# Designing a minibinder against a DUF3297 protein

The target was a DUF3297 domain-containing protein from Aquabacterium, and the sequence used may represent just one domain of it.

Target sequence: MSDNHAERPALPDHLAVDPRSPHHDRTVLAHDIGIRFNDKERHDVEEYCISEGWVKVAAGKTVDRKGRPLLIKLKGKVEVFYR

The binder was a helical miniprotein of 94 residues.

Starting design: QNFFFNIAEYEDPDDYEIELARIVIEQFEDYLEPEELQEAAYEVFLENKKELEKAMKKSPKAAAKEMKKIYKKAKKKIKKKLKKKKKKKKKKKK

The two are predicted to dock like this:
């Protein structure tokens, strides 16, 4: 049938871990998701967009002066998959 | 500045890009939004990525030297943006 992802929702084009984001999706995030950026898997991705070609990664424990977690946007090829 | 890279070699230039963006944001976050700072860092990094990759193949020391040059270029670009913002703030808001 639907062999590659039949048991799980289709991975969205844009996904964010931050529950305050309009791109947050608790149903998708309940699954174990892998992300490859420029053909290398990363484990520090907080947000991605496949069509626009970017990820946002946390810069360690650093917060900006407004107290928000510091995220760094990297532009490149994004692939996502369920583990 | 506290421009500083660990001795550990990054094998992926994307990790150097993250480091550049973090340092730029930490130095200039009082003056520009993080998004503006990241865009400036990205543009300069991209323009110099080939030279960085050459330096990475030579040694971590060469890569660190090239990253210092990239940071100086990013700082110059940011200071230019700040000059433009100061000109706009001179006009009275109505």
């Amino acid at each position: 049938m639907s062999d590659n992802h039949a048991e799980r929702p289709a991975l969205p084009d844009h996904l964010a871990v931050d529950p305050r984001s309009p791109h947050h999706d608790r149903t998708v995030l309940a699954h174990d998701i892998g992300i490859r950026f420029n053909d290398k898997e990363r484990h520090d991705v907080e947000e991605y967009c496949i069509s626009e070609g970017w990820v946002k990664v946390a810069a360690g424990k650093t917060v900006d002066r407004k107290g928000r977690p510091l995220l760094i946007k990297l532009k490149g090829k994004v692939e996502v998959f369920y583990r | 500045q506290n421009f500083f890279f660990n001795i550990a070699e990054y094998e992926d230039p994307d990790d150097y890009e993250i480091e550049l963006a973090r340092i730029v944001i930490e130095q200039f976050e009082d003056y520009l939004e993080p998004e503006e700072l990241q865009e400036a860092a990205y543009e300069v990094f991209l323009e110099n990525k080939k030279e960085l990759e050459k330096a990475m193949k030579k040694s971590p020391k060469a890569a660190a030297k090239e990253m210092k040059k990239i940071y100086k270029k990013a700082k110059k670009k940011i200071k230019k943006k700040l000059k433009k913002k100061k000109k706009k703030k001179k006009k009275k808001k109505k």

The target's site combined strands, bearing the hydrophobic Phe37, Val57, Ile72 and Leu74, with loops bearing the basic Arg42 and Arg65. The binder met it mainly through helices 1 and 2. All structures and binding outcomes were computed, not measured. Each trial mutated the best binder so far, called the parent.

## Polar contacts of helices 1 and 2

In trial 1, D14E was predicted to render the binder less potent than the parent. Binder Asp14, in helix 1, had rested against target Phe37 and hydrogen-bonded to target Asn38. Glutamate kept the charge but added a methylene, and the variant could not be placed reliably, suggesting that reach mattered here.

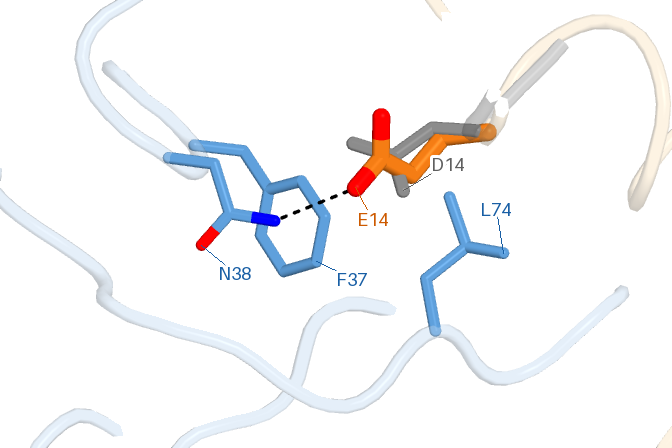
D14E near target Phe37, Asn38 and Leu74, with the old side chain gray, the new one orange and target residues blue. These views use one predicted model apiece and draw its polar contacts as dashes; a bond that most other predictions lack is treated as absent in the text.

The thing to know about D15W+E29K, in trial 2, is that it greatly weakened the predicted interaction. Binder Asp15 and Glu29 had formed salt bridges with target Arg42 and Arg65, respectively. Neither tryptophan nor lysine could supply the negative charge, and no dependable binding mode emerged. Either mutation could have been responsible.

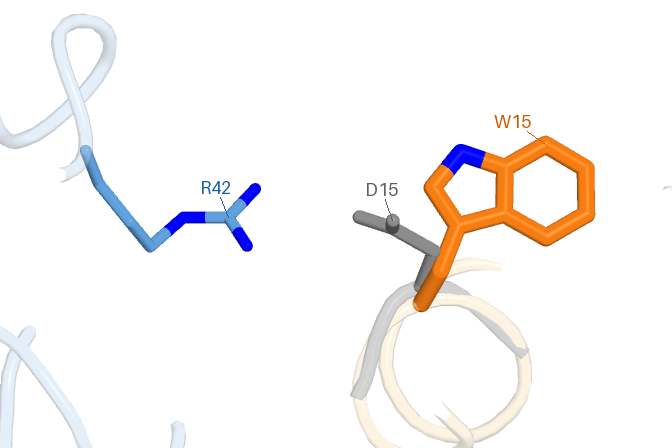
D15W beside target Arg42, overlaid on the parent's pose.

Trial 3, Q38D+E39S, was expected to weaken the complex severely. In helix 2, binder Gln38 had hydrogen-bonded to the backbone of target Leu71 and Lys73 and leaned on Ile72, while binder Glu39 paired with target Lys75. Aspartate lacks glutamine's amide donor and serine lacks charge, so both changes may have contributed to the uncertain placement.

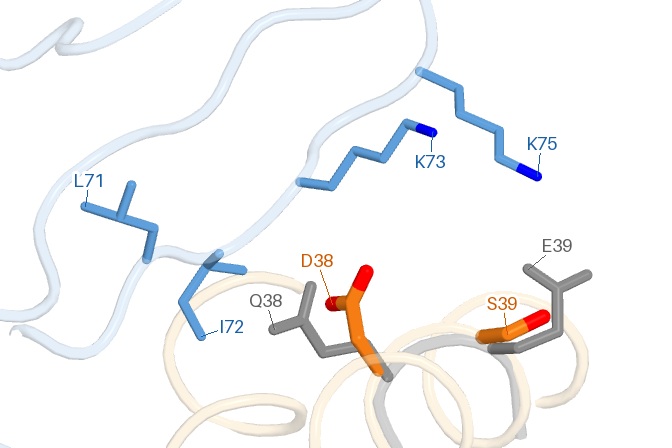
Q38D+E39S near target Leu71, Ile72, Lys73 and Lys75, overlaid on the parent's pose.

## Helix 3 and the rim of the interface

In trial 4, Y71L left predicted potency about equal to the parent's. Neither tyrosine nor leucine at this helix 3 position contacted the target consistently, and the parent was retained.

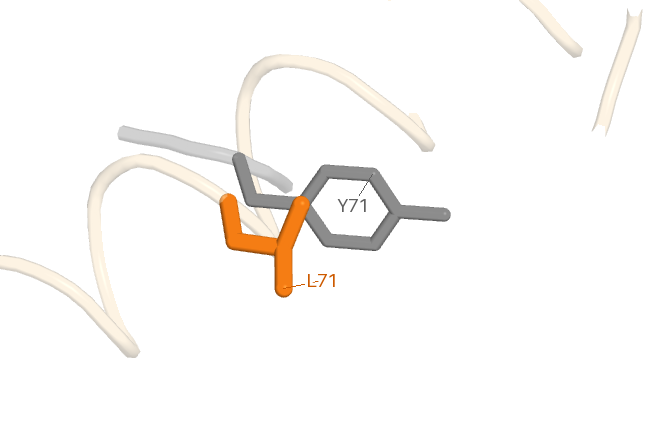
Y71L, with no target residue near enough to draw.

Trial 5, E26V, sharply weakened the modelled interaction. Binder Glu26, in helix 1, had only grazed target Thr62, which hardly explained why the valine variant found no reliable pose. Losing a polar group or introducing a β-branched residue into a helix might have mattered.

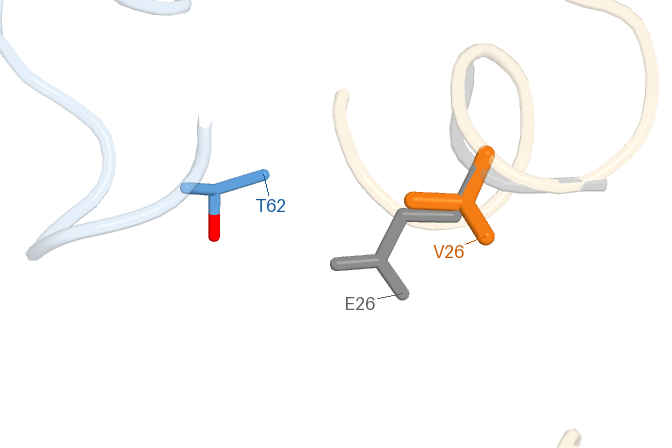
E26V beside target Thr62, overlaid on the parent's pose.

E39L, in trial 6, was expected to make the complex much weaker. Leucine could not replace the salt bridge from binder Glu39 to target Lys75, and the binder's position became uncertain. This single mutation supported the inference that the acid was valuable.

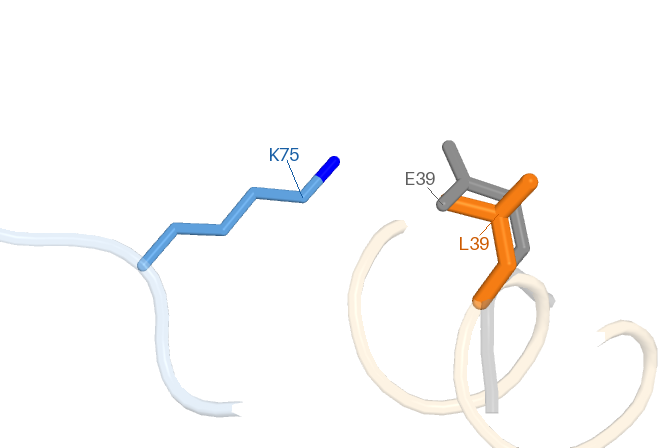
E39L beside target Lys75, overlaid on the parent's pose.

In trial 7, E26R+E33K was predicted to render the binder far less potent. Binder Glu26 had scarcely met target Thr62, and Glu33, in the loop after helix 1, had no stable partner. Reversing both charges near a basic target loop may have caused repulsion, but the model was too uncertain to show it.

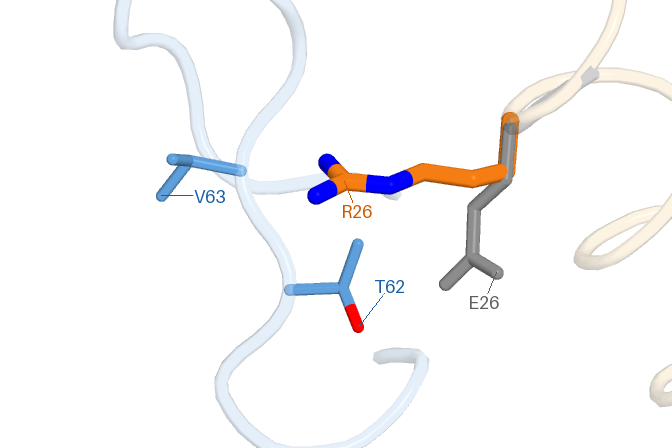
E26R near target Thr62 and Val63, overlaid on the parent's pose.

Trial 8, R22N, greatly weakened the predicted interaction. Binder Arg22, in helix 1, had lain against target Ala59, and the variant lacked a convincing pose. Asparagine was probably too short to cover that surface, and it also favors helices less.

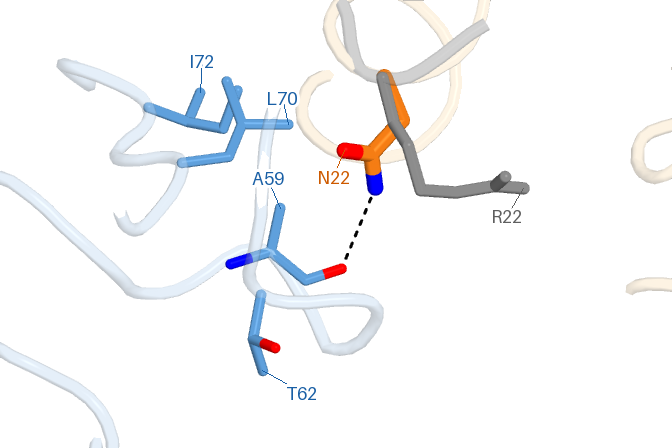
R22N among target Ala59, Thr62, Leu70 and Ile72.

E33Y, in trial 9, was expected to weaken the complex substantially. Binder Glu33 had made no lasting contact, yet tyrosine left the binding mode unresolved. The contacts offered no explanation.

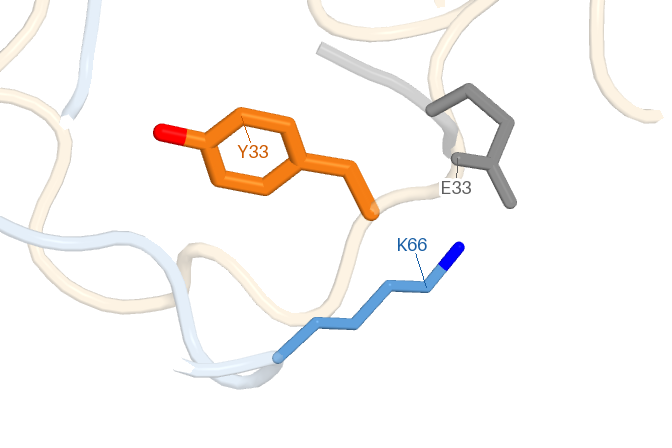
E33Y near target Lys66, overlaid on the parent's pose.

In trial 10, E33G left the binder about as potent as the parent in the prediction. Glycine, like glutamate, did not engage the target steadily. Its tolerance suggested that tyrosine's bulk, more than the lost charge, had been the difficulty. The starting design remained the parent.

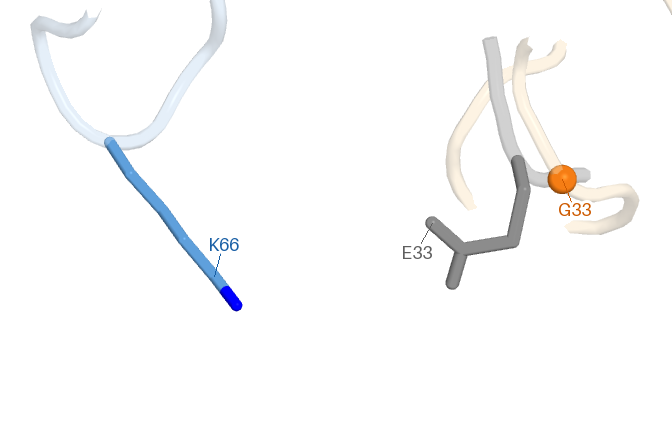
E33G near target Lys66.

## The loop before helix 1 and the chain's far end

Trial 11, D12T, strengthened the predicted interaction. Both aspartate and threonine at this loop position only brushed target Lys40, but neighboring binder Glu11 gained a salt bridge to that lysine. Binder Gln38 meanwhile lost its hydrogen bond to the backbone of target Leu71. Threonine may have helped indirectly by repositioning the loop, and D12T was carried forward.

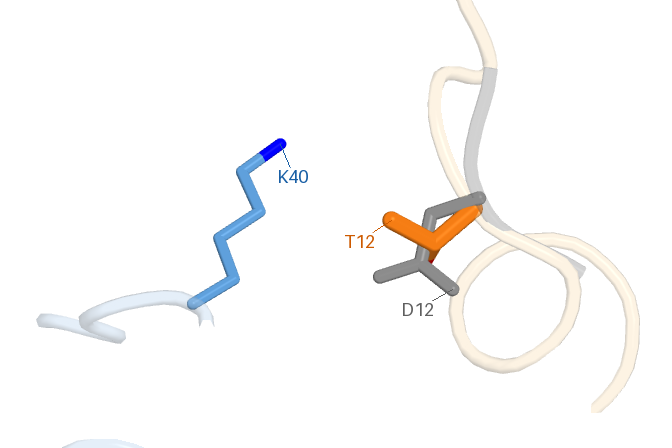
D12T beside target Lys40.

T12G+E17D, in trial 12, was expected to weaken the complex greatly. Binder Thr12 had lightly touched target Lys40, and binder Glu17, in helix 1, had rested on target Leu74. No trustworthy pose remained. Glycine could have loosened the loop and aspartate could have fallen short of the leucine, but the effects were not separated.

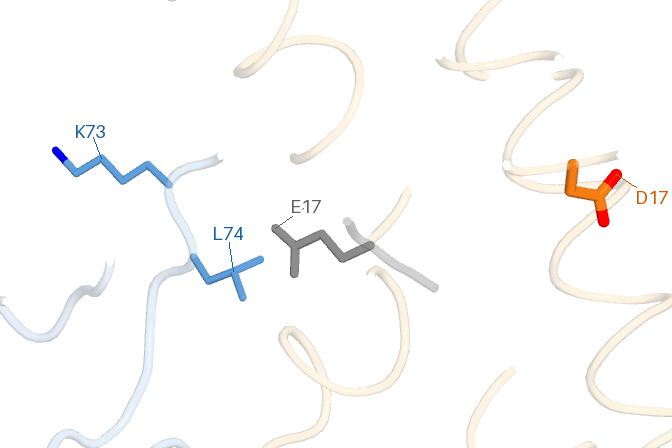
E17D near target Lys73 and Leu74, overlaid on the parent's pose.

In trial 13, K81Q+K94Q left predicted potency essentially unchanged. These binder positions, in helix 3 and at the C-terminus, had no consistent target contact before or after. The glutamines were not kept.

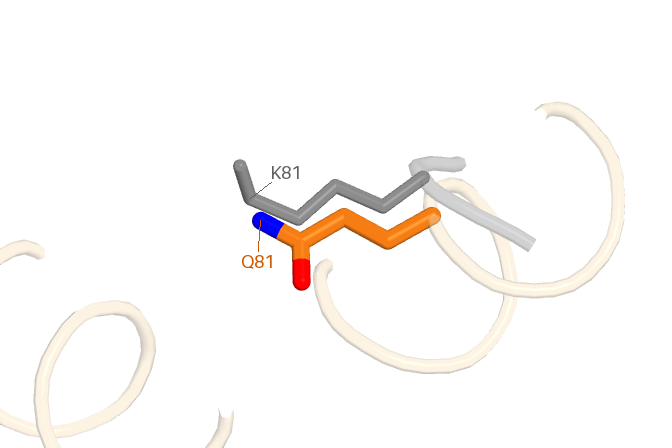
K81Q, with no target residue near enough to draw.

## The face of helix 1 and adjoining helix 2

Trial 14, A21M+E26L, weakened the modelled interaction. Binder Met21 touched target Ile72 as alanine had, but binder Gln38 lost contact with that isoleucine, possibly through crowding. In this parent, binder Glu26 hydrogen-bonded to target Thr62, whereas leucine could only lie against it. Either change might have explained the decline.

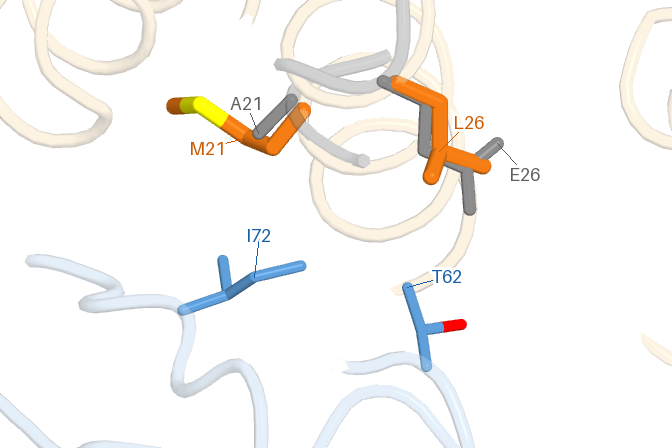
A21M+E26L beside target Ile72 and Thr62.

Trial 15 applied D14E to the Thr12 parent, and it was expected to weaken the complex. Binder Glu14 preserved the contact with target Phe37 and the hydrogen bond to target Asn38, and binder Gln38 regained its bond to the backbone of target Leu71. These contacts did not account for the loss, and aspartate stayed.

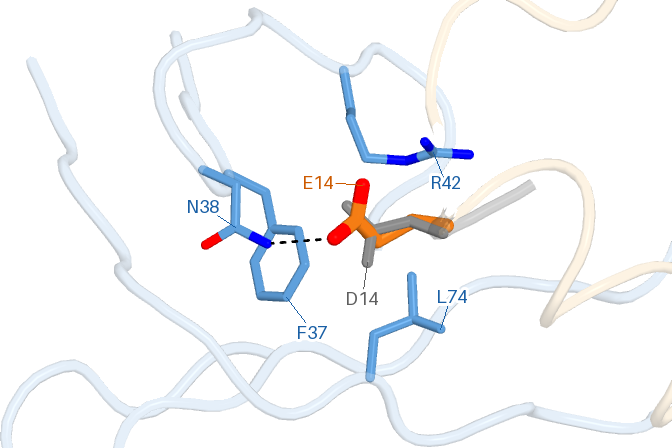
D14E among target Phe37, Asn38, Arg42 and Leu74.

In trial 16, I25W was predicted to render the binder more potent. Binder Ile25 had contacted target Leu70. Tryptophan kept that contact, extended across target Asp64 and Arg65, and hydrogen-bonded to the backbone of target Val63. Its broad ring and NH donor plausibly suited this loop. Binder Gln38 also recovered its bond to target Leu71, although binder Glu26 no longer nestled against target Thr62. I25W joined D12T in the parent.

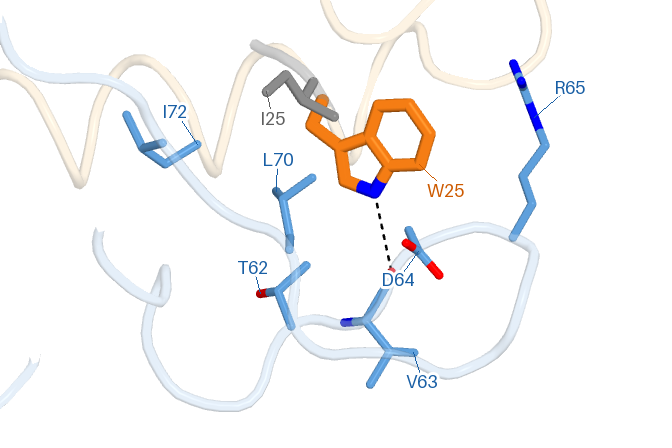
I25W among target Thr62, Val63, Asp64, Arg65, Leu70 and Ile72.

Trial 17, D14E+Y42H, strengthened the predicted interaction. Binder Glu14 retained aspartate's contacts with target Phe37 and Asn38, and binder His42, in helix 2, lay against target Lys75 as tyrosine had. Binder Glu39 regained the salt bridge to Lys75 seen in the starting design, perhaps because the smaller ring left room. D14E alone had been unfavorable in earlier parents, but neither mutation was tested separately in this one, so neither could be credited. Both were kept.

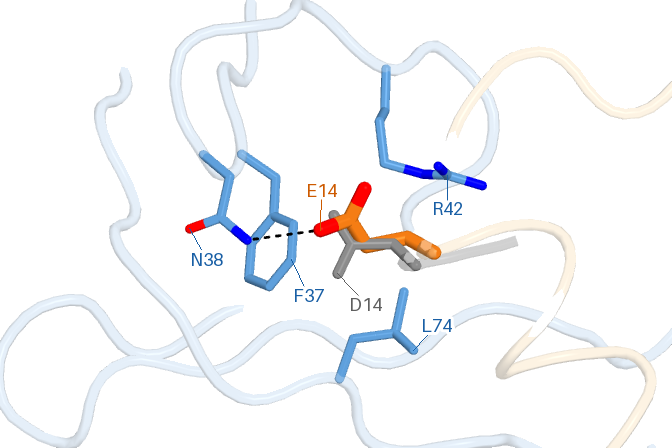
D14E near target Phe37, Asn38, Arg42 and Leu74.

## What the target wants from a binder

The best design carried D12T+D14E+I25W+Y42H. It had a confidently modelled interface and was predicted to bind far better than the starting design.

Final design: QNFFFNIAEYETPEDYEIELARIVWEQFEDYLEPEELQEAAHEVFLENKKELEKAMKKSPKAAAKEMKKIYKKAKKKIKKKLKKKKKKKKKKKK

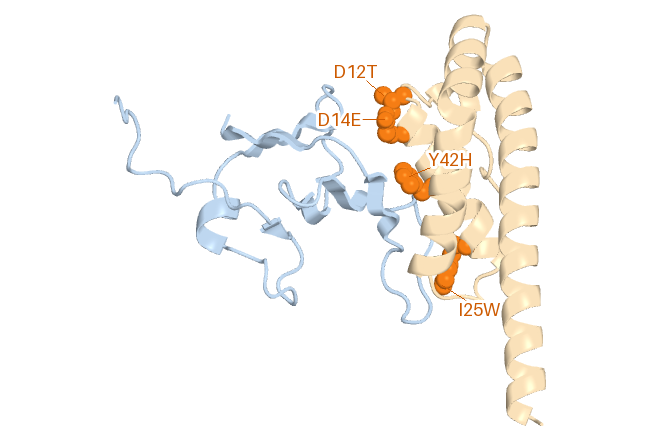
The final complex, with the target pale blue, the binder pale orange and side chains differing from the start as orange spheres.

The predictions favored a helix covering the target's hydrophobic strands. Binder Glu17, Ile18 and Ala21 together contacted target Val57, Ile72 and Leu74, while the long Arg22 reached target Ala59 and Thr62. At binder position 25, a large aromatic residue with a hydrogen-bond donor suited the adjacent target loop. Binder Gln38 supplied an amide to the target's strand backbone, and binder Glu26 an acceptor to target Thr62.

Around this center, the favored design set acids against the target's bases: binder Glu11 with Lys40, Asp15 with Arg42, Glu33 with Arg65 and Glu39 with Lys75. Threonine was preferred to aspartate at binder position 12, whereas Glu14 was favorable only in the design that also held His42 and Trp25.

The predictions argued against shortening binder Arg22, making Glu26 or Glu39 hydrophobic, and placing tyrosine at position 33. Paired mutations that reversed charges along the rim also fared poorly, while those tried in helix 3 and at the C-terminus made little predicted difference.